# Reading a nanobody interface on an EthD family reductase

The target was an EthD family reductase from Actinomadura: MPKRTILHVESGPAGPDVADEYNRWYDEVHIPEMLAIEGVVAARRYAPLDGDTYVAHYEIEGDPKDVMKRLQDAARDGTMHLSDTARKDPPARMLLMELVAERDAASG

The starting binder was a nanobody: QLQLVESGGGLVQAGGSMRLSCAASGRVFIINMGWHRQAPGKQRELVAKIYGDITDYDDSVKGRFTISRDNTKNTVYLQMNSLKVEDTAVYYCAARLFYNAGVLYWGQGTQVTVSS

Computed backbone of the complex, before any changes:
């Protein structure tokens, strides 16, 4: 069975004055381009309820190293349209994570 | 957080060779790395960069300098051969990140001094 792996990305806008542009780029350009990469099969993005850090979770199928290579190649080839509205300090944090436990609250 | 740590600089005779290293750390996605240099009284200038499997060099160093990377360690190297006094500069490692492609991130620099 395939592993349940996500790519966890923490990022945010460079400041309040570019937040709308950052979010529009993320939702309308970046996520579709990420989903076009073989092995990236779903995306969920979360806005902060407090603070200014957004989180994207991409569900990964297949070998994560192969998927990450495809992402790097796409960035190099210019097939991804990256934005300069993201804050640089701290830079975006990226983690590959594997599902190790899952439980629901009491079933109705 | 990203840290770029250069090593390998120092004093070398003209005609000699030197290898610089830059190790990148942090939980970030680096899309390219490169070397820039700044000679006394001059602006910082690109020397070489590597993105994916593609390399690019300033004309003044073509045939003498080689940039390479260790695919397993986020480490980039600059092999500098046939060094000239004009190569004397502080050499800086630089990186671009996937989600911050509009900015370069810099190391602290390492001094290379070529004596005649």
């Amino acid at each position: 069975m395939p592993k349940r792996t996500i790519l966890h990305v923490e990022s945010g806008p460079a400041g309040p004055d570019v937040a709308d542009e950052y979010n529009r780029w993320y939702d309308e350009v970046h996520i579709p381009e990420m989903l076009a990469i073989e092995g990236v099969v779903a995306a969920r993005r979360y806005a902060p309820l407090d603070g200014d850090t957004y989180v994207a979770h991409y569900e990964i199928e297949g070998d994560p190293k192969d998927v990450m290579k495809r992402l790097q190649d796409a960035a190099r080839d210019g097939t991804m349209h990256l934005s300069d509205t993201a804050r640089k300090d701290p830079p975006a944090r990226m983690l590959l994570m594997e599902l190790v436990a899952e439980r629901d609250a009491a079933s109705g | 957080q990203l840290q770029l740590v250069e090593s390998g600089g120092g004093l070398v005779q003209a005609g000699g060779s030197m290898r610089l290293s830059c190790a990148a750390s942090g939980r970030v996605f680096i899309i390219n790395m490169g070397w820039h240099r700044q000679a006394p009284g001059k602006q910082r200038e690109l020397v070489a960069k590597i993105y994916g499997d593609i390399t690019d060099y300033d004309d003044s160093v073509k045939g003498r300098f080689t940039i390479s990377r260790d695919n397993t360690k986020n480490t980039v190297y600059l092999q500098m051969n046939s060094l000239k006094v004009e190569d004397t500069a502080v050499y800086y490692c630089a990186a671009r990140l996937f989600y911050n492609a509009g900015v370069l991130y810099w190391g602290q620099g390492t001094q290379v001094t070529v004596s005649s």

Residues are numbered sequentially along each chain, not by an antibody scheme. All structures and outcomes were predicted by computer, and experiments might show something different.

The site combined target helices carrying His30 and Met68 to Arg76, a loop through Met80 to Ala92, and strands carrying Val9 and Arg93 to Leu95. The binder's CDR1 loop spanned helix and strand, CDR2 met target Arg76, and CDR3 reached from the helices to the target loop.

## CDR3 and the target loop

The first variant had glutamine in place of Asn100, proline in place of Ala101 and threonine in place of Val103. Predicted binding was greatly improved. Asn100 had hydrogen-bonded to the target backbone at Arg87 and Ala92, whereas the longer glutamine kept the Arg87 bond and lay against target Lys88 and Pro91. Proline rested on target Leu82, which alanine had only grazed, and threonine retained valine's contact with Lys88. Closer packing and a stiffer loop may have helped, though no mutation could be credited alone. This became the working design.

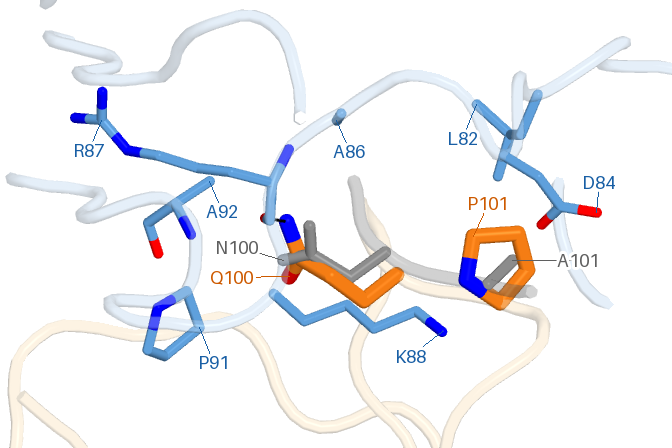
Glutamine in place of Asn100 and proline in place of Ala101, with old side chains gray, new ones orange and target residues, including Leu82, Arg87 and Lys88, blue. Each close-up shows one of several predicted models, with close polar atoms joined by dashes; the text counts only contacts that most of the models share.

## The hydrophobic patch and its borders

With valine in place of Phe29, the design ranked far lower. The ring had nestled among target Met68, Leu71, Gln72 and Met94, a largely nonpolar surface that valine was probably too short to cover. No reliable bound arrangement emerged.

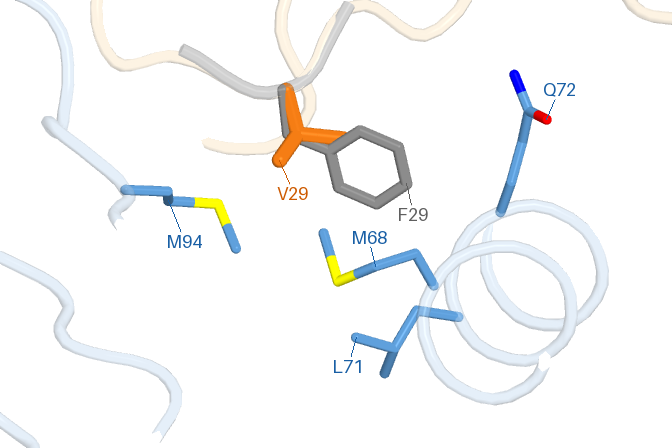
Valine in place of Phe29, overlaid on the earlier pose beside target Met68, Leu71, Gln72 and Met94.

The next variant combined leucine in place of Gly52, tyrosine in place of Gly102 and arginine in place of Tyr105. Predicted binding was sharply reduced. The glycines had only brushed target Arg76 and Asp84, respectively, while Tyr105 had leaned on target Lys88 and hydrogen-bonded to its backbone. The new complex was too uncertain to show which mutation did the harm.

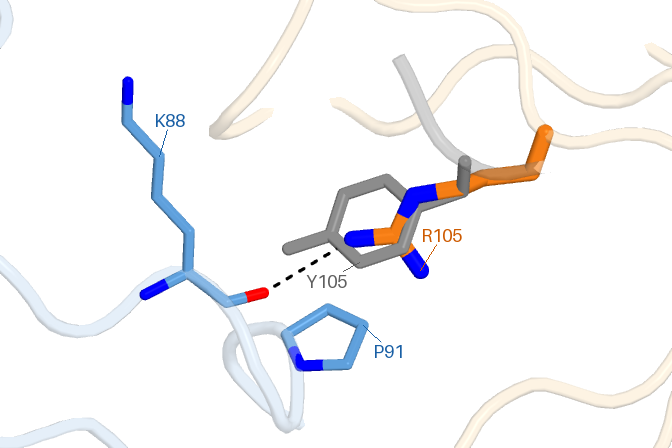
Arginine in place of Tyr105, near target Lys88 and Pro91.

Methionine in place of Phe29 ranked far lower. The binder could not be placed dependably, so it was unclear whether any of the ring's contacts with target Met68, Leu71, Gln72 and Met94 survived. Both methionine and valine are hydrophobic, which suggested that this surface favored the size and flat shape of a ring as well.

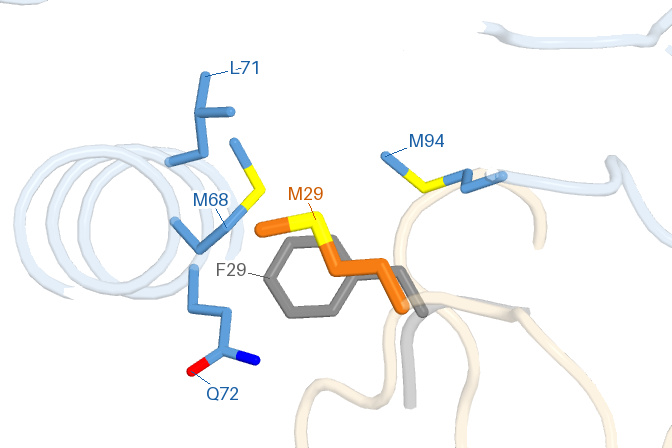
Methionine in place of Phe29, with target Met68, Leu71, Gln72 and Met94.

Leucine in place of Tyr99, aspartate in place of Gly102 and proline in place of Tyr105 together greatly reduced predicted binding. Tyr99 had fitted against target Val9, Trp25, His30, Ala92 and Met94 and hydrogen-bonded to His30. Leucine lacks its ring and hydroxyl, aspartate risked repelling target Asp84, and proline may have broken the bond to target Lys88. Without a trustworthy structure, these causes could not be separated.

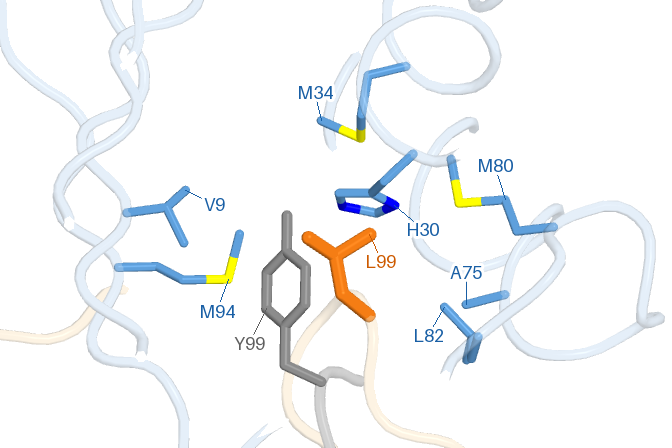
Leucine in place of Tyr99, among target residues including Val9, His30, Met34 and Met94.

A variant carrying only glycine in place of Tyr99 ranked far below the working design. Its position on the target was uncertain, but glycine has no side chain to reach target His30 or fill the space beside Val9, Trp25 and Met94.

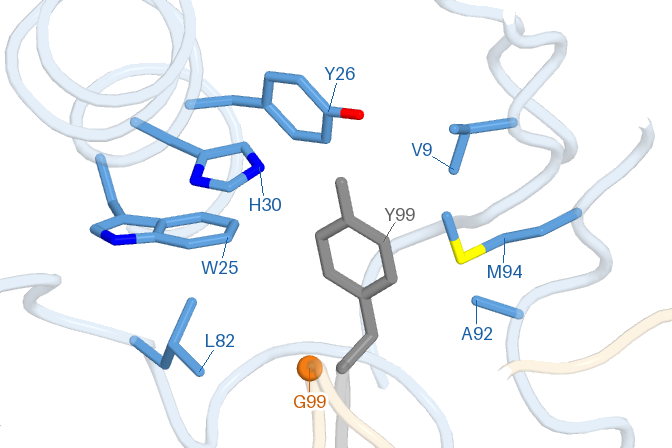
Glycine in place of Tyr99, overlaid on the earlier pose near target Val9, Trp25, His30 and Met94.

Arginine in place of Gly52 left predicted binding much reduced. Glycine had sat just within reach of target Arg76, and the variant had no well-defined binding mode. Crowding, repulsion between arginines or the loss of a backbone shape that suits glycine could each have contributed.

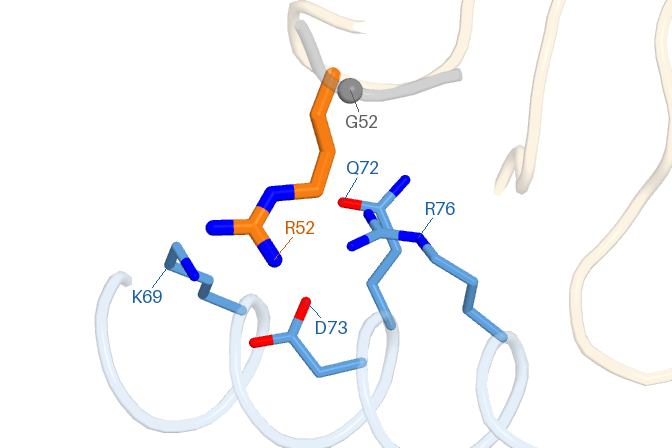
Arginine in place of Gly52, overlaid on the earlier pose beside target Lys69, Gln72, Asp73 and Arg76.

With tryptophan in place of Tyr99, the design ranked far lower. No convincing complex formed in the prediction. The larger ring presumably could not reproduce tyrosine's fit and its bond to target His30. Since smaller residues had also fared poorly, this pocket appeared selective for shape and perhaps hydrogen bonding.

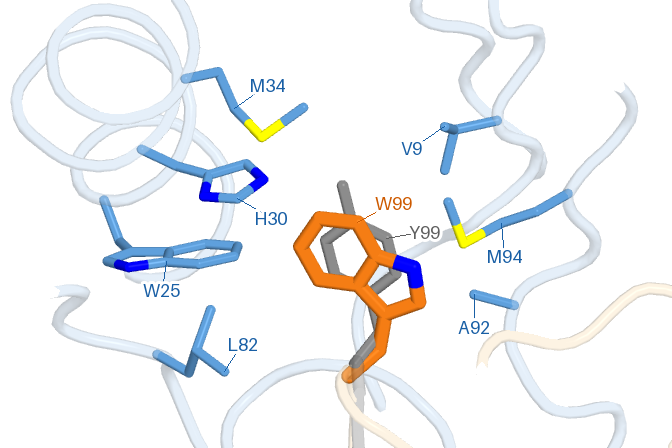
Tryptophan in place of Tyr99, overlaid on the earlier pose near target Val9, Trp25, His30 and Met94.

## The strand edge and the charged rim

Threonine in place of Arg27, tyrosine in place of Val28 and asparagine in place of Gln100 reduced predicted binding. Threonine kept arginine's backbone pairing with target Met94 and hydrogen-bonded to target Arg93. Tyrosine extended valine's contact with target Pro91 to Ala92 and Arg93. However, the shorter asparagine no longer reached Pro91, and binder Phe98 lost target Leu82. These CDR3 losses may have outweighed the CDR1 gains.

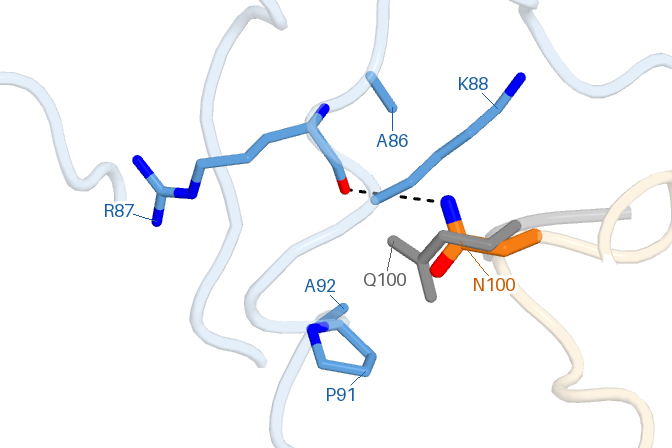
Asparagine in place of Gln100, near target Arg87, Lys88 and Pro91.

Lysine in place of Gly102 improved predicted binding. Where glycine had scarcely reached target Asp84, lysine settled against it, and binder Tyr51 gained packing and a hydrogen bond to the backbone of target Gln72. Opposite charges plausibly helped, although this structure showed no salt bridge to Asp84. Lys102 joined the working design.

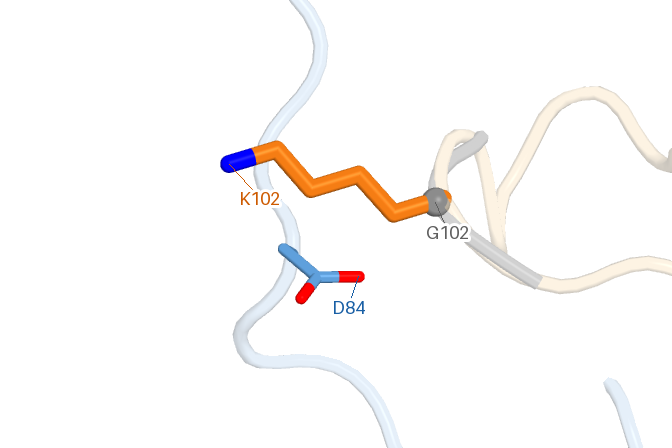
Lysine in place of Gly102, beside target Asp84.

With aspartate in place of Tyr51, asparagine in place of Gln100 and leucine in place of Pro101, predicted binding was essentially unchanged. Aspartate traded tyrosine's bonds to the target backbone at Gln72 and Arg76 for a salt bridge with Arg76. Asparagine gave up target Pro91, while leucine kept target Leu82 and exchanged Ser83 for Ala75. Among other shifts, binder Lys102 formed a salt bridge with target Asp84. Gains and losses seemed to cancel, and the mutations were not kept.

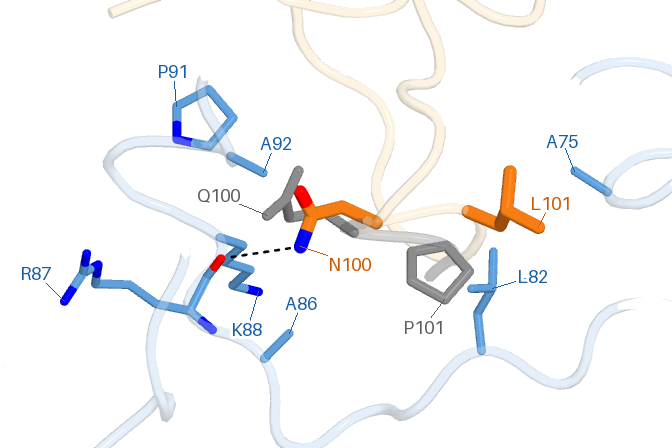
Asparagine in place of Gln100 and leucine in place of Pro101, near target Ala75, Leu82, Arg87 and Lys88.

Another variant had threonine in place of Arg27, phenylalanine in place of Val28 and glutamate in place of Tyr51. It ranked about level with the working design, which was retained. Threonine replaced a like-charge approach to target Arg93 with a hydrogen bond, phenylalanine spread from target Pro91 to Ala92 and Arg93, and glutamate formed a salt bridge with target Arg76. Losing Tyr51's hydrogen bonds and binder Phe98's contact with target His30 may have offset these gains.

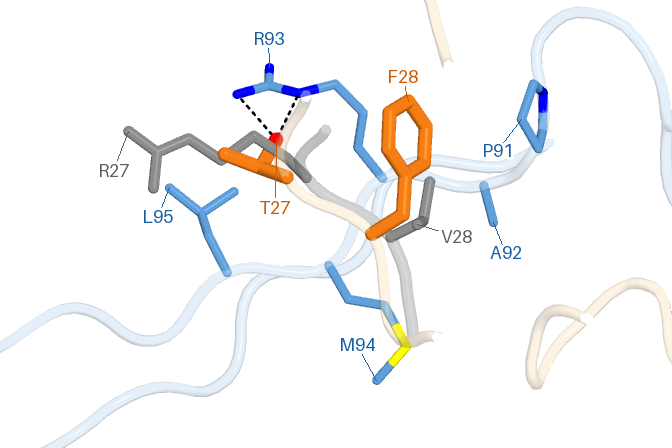
Threonine in place of Arg27 and phenylalanine in place of Val28, along target Pro91 to Leu95.

## CDR1 and CDR2 between helix and strand

Proline in place of Ile31 strongly reduced predicted binding. Isoleucine's backbone had hydrogen-bonded to target Gln72. Proline, which has no backbone amide hydrogen, still touched Gln72 but lost that bond. Binder Arg27 also lost its backbone pairing with target Met94, suggesting that the disturbance spread along CDR1.

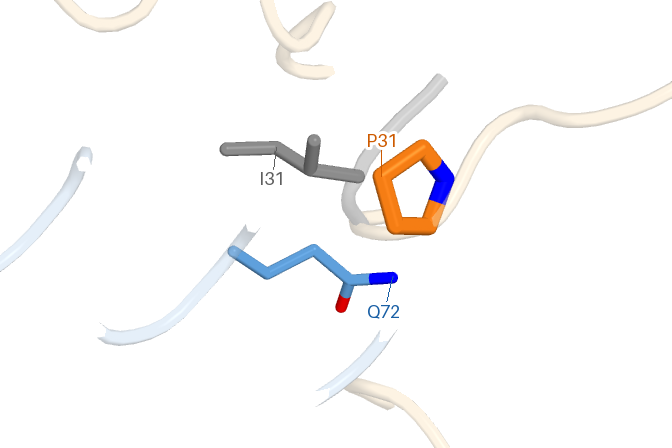
Proline in place of Ile31 beside target Gln72, with the old binder overlaid on the new pose.

Glutamate in place of Asn32 ranked higher and entered the working design. Neither residue made a persistent contact with the target. Binder Lys102 gained a salt bridge with target Asp84, while binder Ile30 lost its bond to target Gln72 and binder Pro101 left target Ser83. The same bridge had appeared in variants that ranked no higher, so the contacts did not explain the improvement.

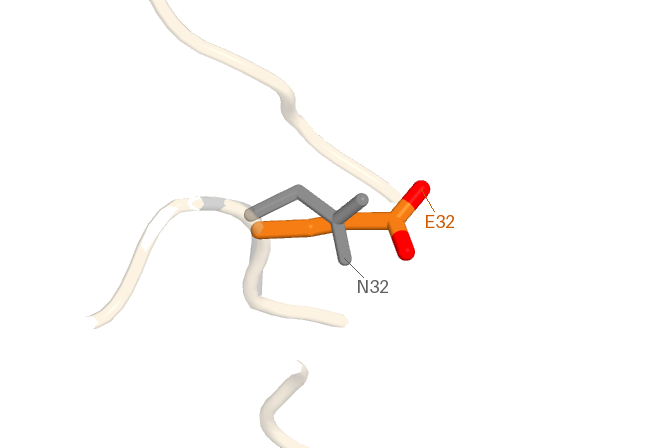
Glutamate in place of Asn32, with no target residue near enough to be drawn.

Tyrosine in place of Arg27 left predicted binding about unchanged and was not adopted. Like arginine, it lay against target Arg93 and Leu95 and paired with the backbone of target Met94. Removing the like charge beside Arg93 brought no evident benefit, so the backbone bond may have mattered more than the side chain.

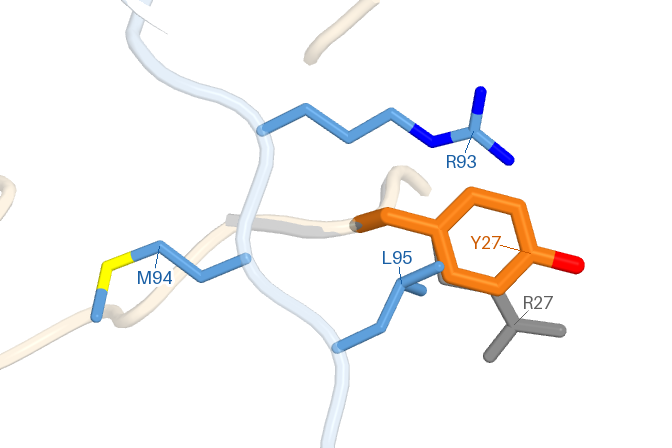
Tyrosine in place of Arg27, beside target Arg93, Met94 and Leu95.

With isoleucine in place of Val28, proline in place of Tyr51 and histidine in place of Tyr105, the design ranked lower. Isoleucine only skimmed target Pro91, where valine had packed. Proline stayed against target Gln72 and Arg76 but lacked the bond to Gln72, and histidine lost the bond to target Lys88. Binder Gln100 also let go of target Arg87 and Pro91. New contacts, including a salt bridge between binder Glu32 and target Arg76, apparently did not compensate.

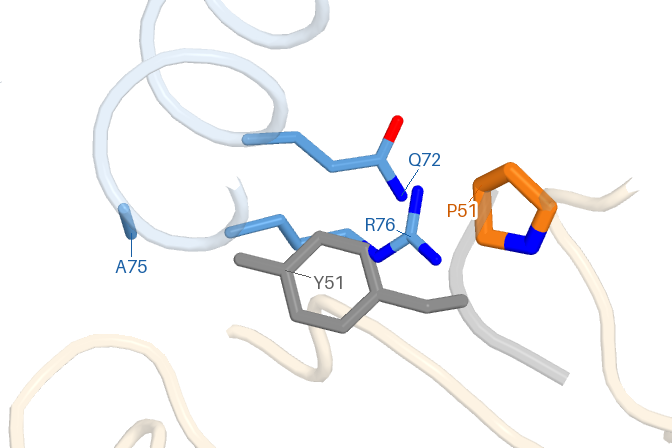
Proline in place of Tyr51, near target Gln72, Ala75 and Arg76.

## The whole interface

The best design carried Glu32, Gln100, Pro101, Lys102 and Thr103. It ranked far higher than the start, and its interface was predicted with confidence.

Its sequence was: QLQLVESGGGLVQAGGSMRLSCAASGRVFIIEMGWHRQAPGKQRELVAKIYGDITDYDDSVKGRFTISRDNTKNTVYLQMNSLKVEDTAVYYCAARLFYQPKTLYWGQGTQVTVSS

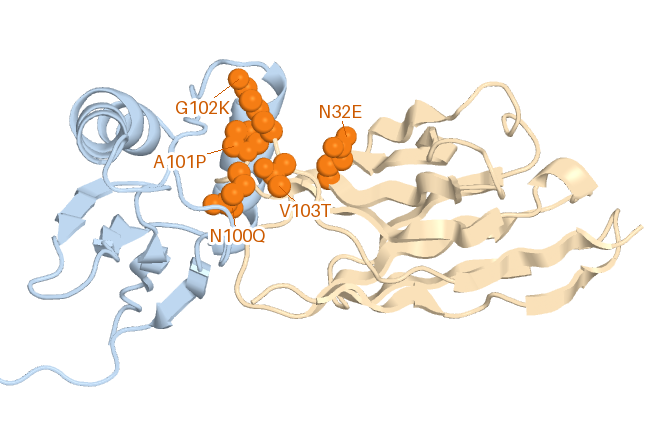
The final complex, with the target pale blue, the binder pale orange and side chains that differ from the start as orange spheres.

The predictions favored a binder anchored by aromatic rings: Phe29 against target Met68, Leu71 and Met94, and Tyr99 hydrogen-bonded to target His30. Binder Phe98 packed nearby but was never varied. Along the target loop, they favored Gln100, Pro101 and Thr103 as a set, with a positive side chain at binder position 102 facing target Asp84. Glutamate was preferred at binder position 32 for unclear reasons.

Binder position 27 tolerated a different side chain with its backbone pairing intact, and acidic residues at 51 were neutral in the combinations tried. The predictions argued against replacing binder Phe29 or Tyr99, even with other hydrophobic residues, and against proline at 31 or bulk at 52. They also leaned toward keeping binder Tyr105, although it was only ever replaced alongside other mutations.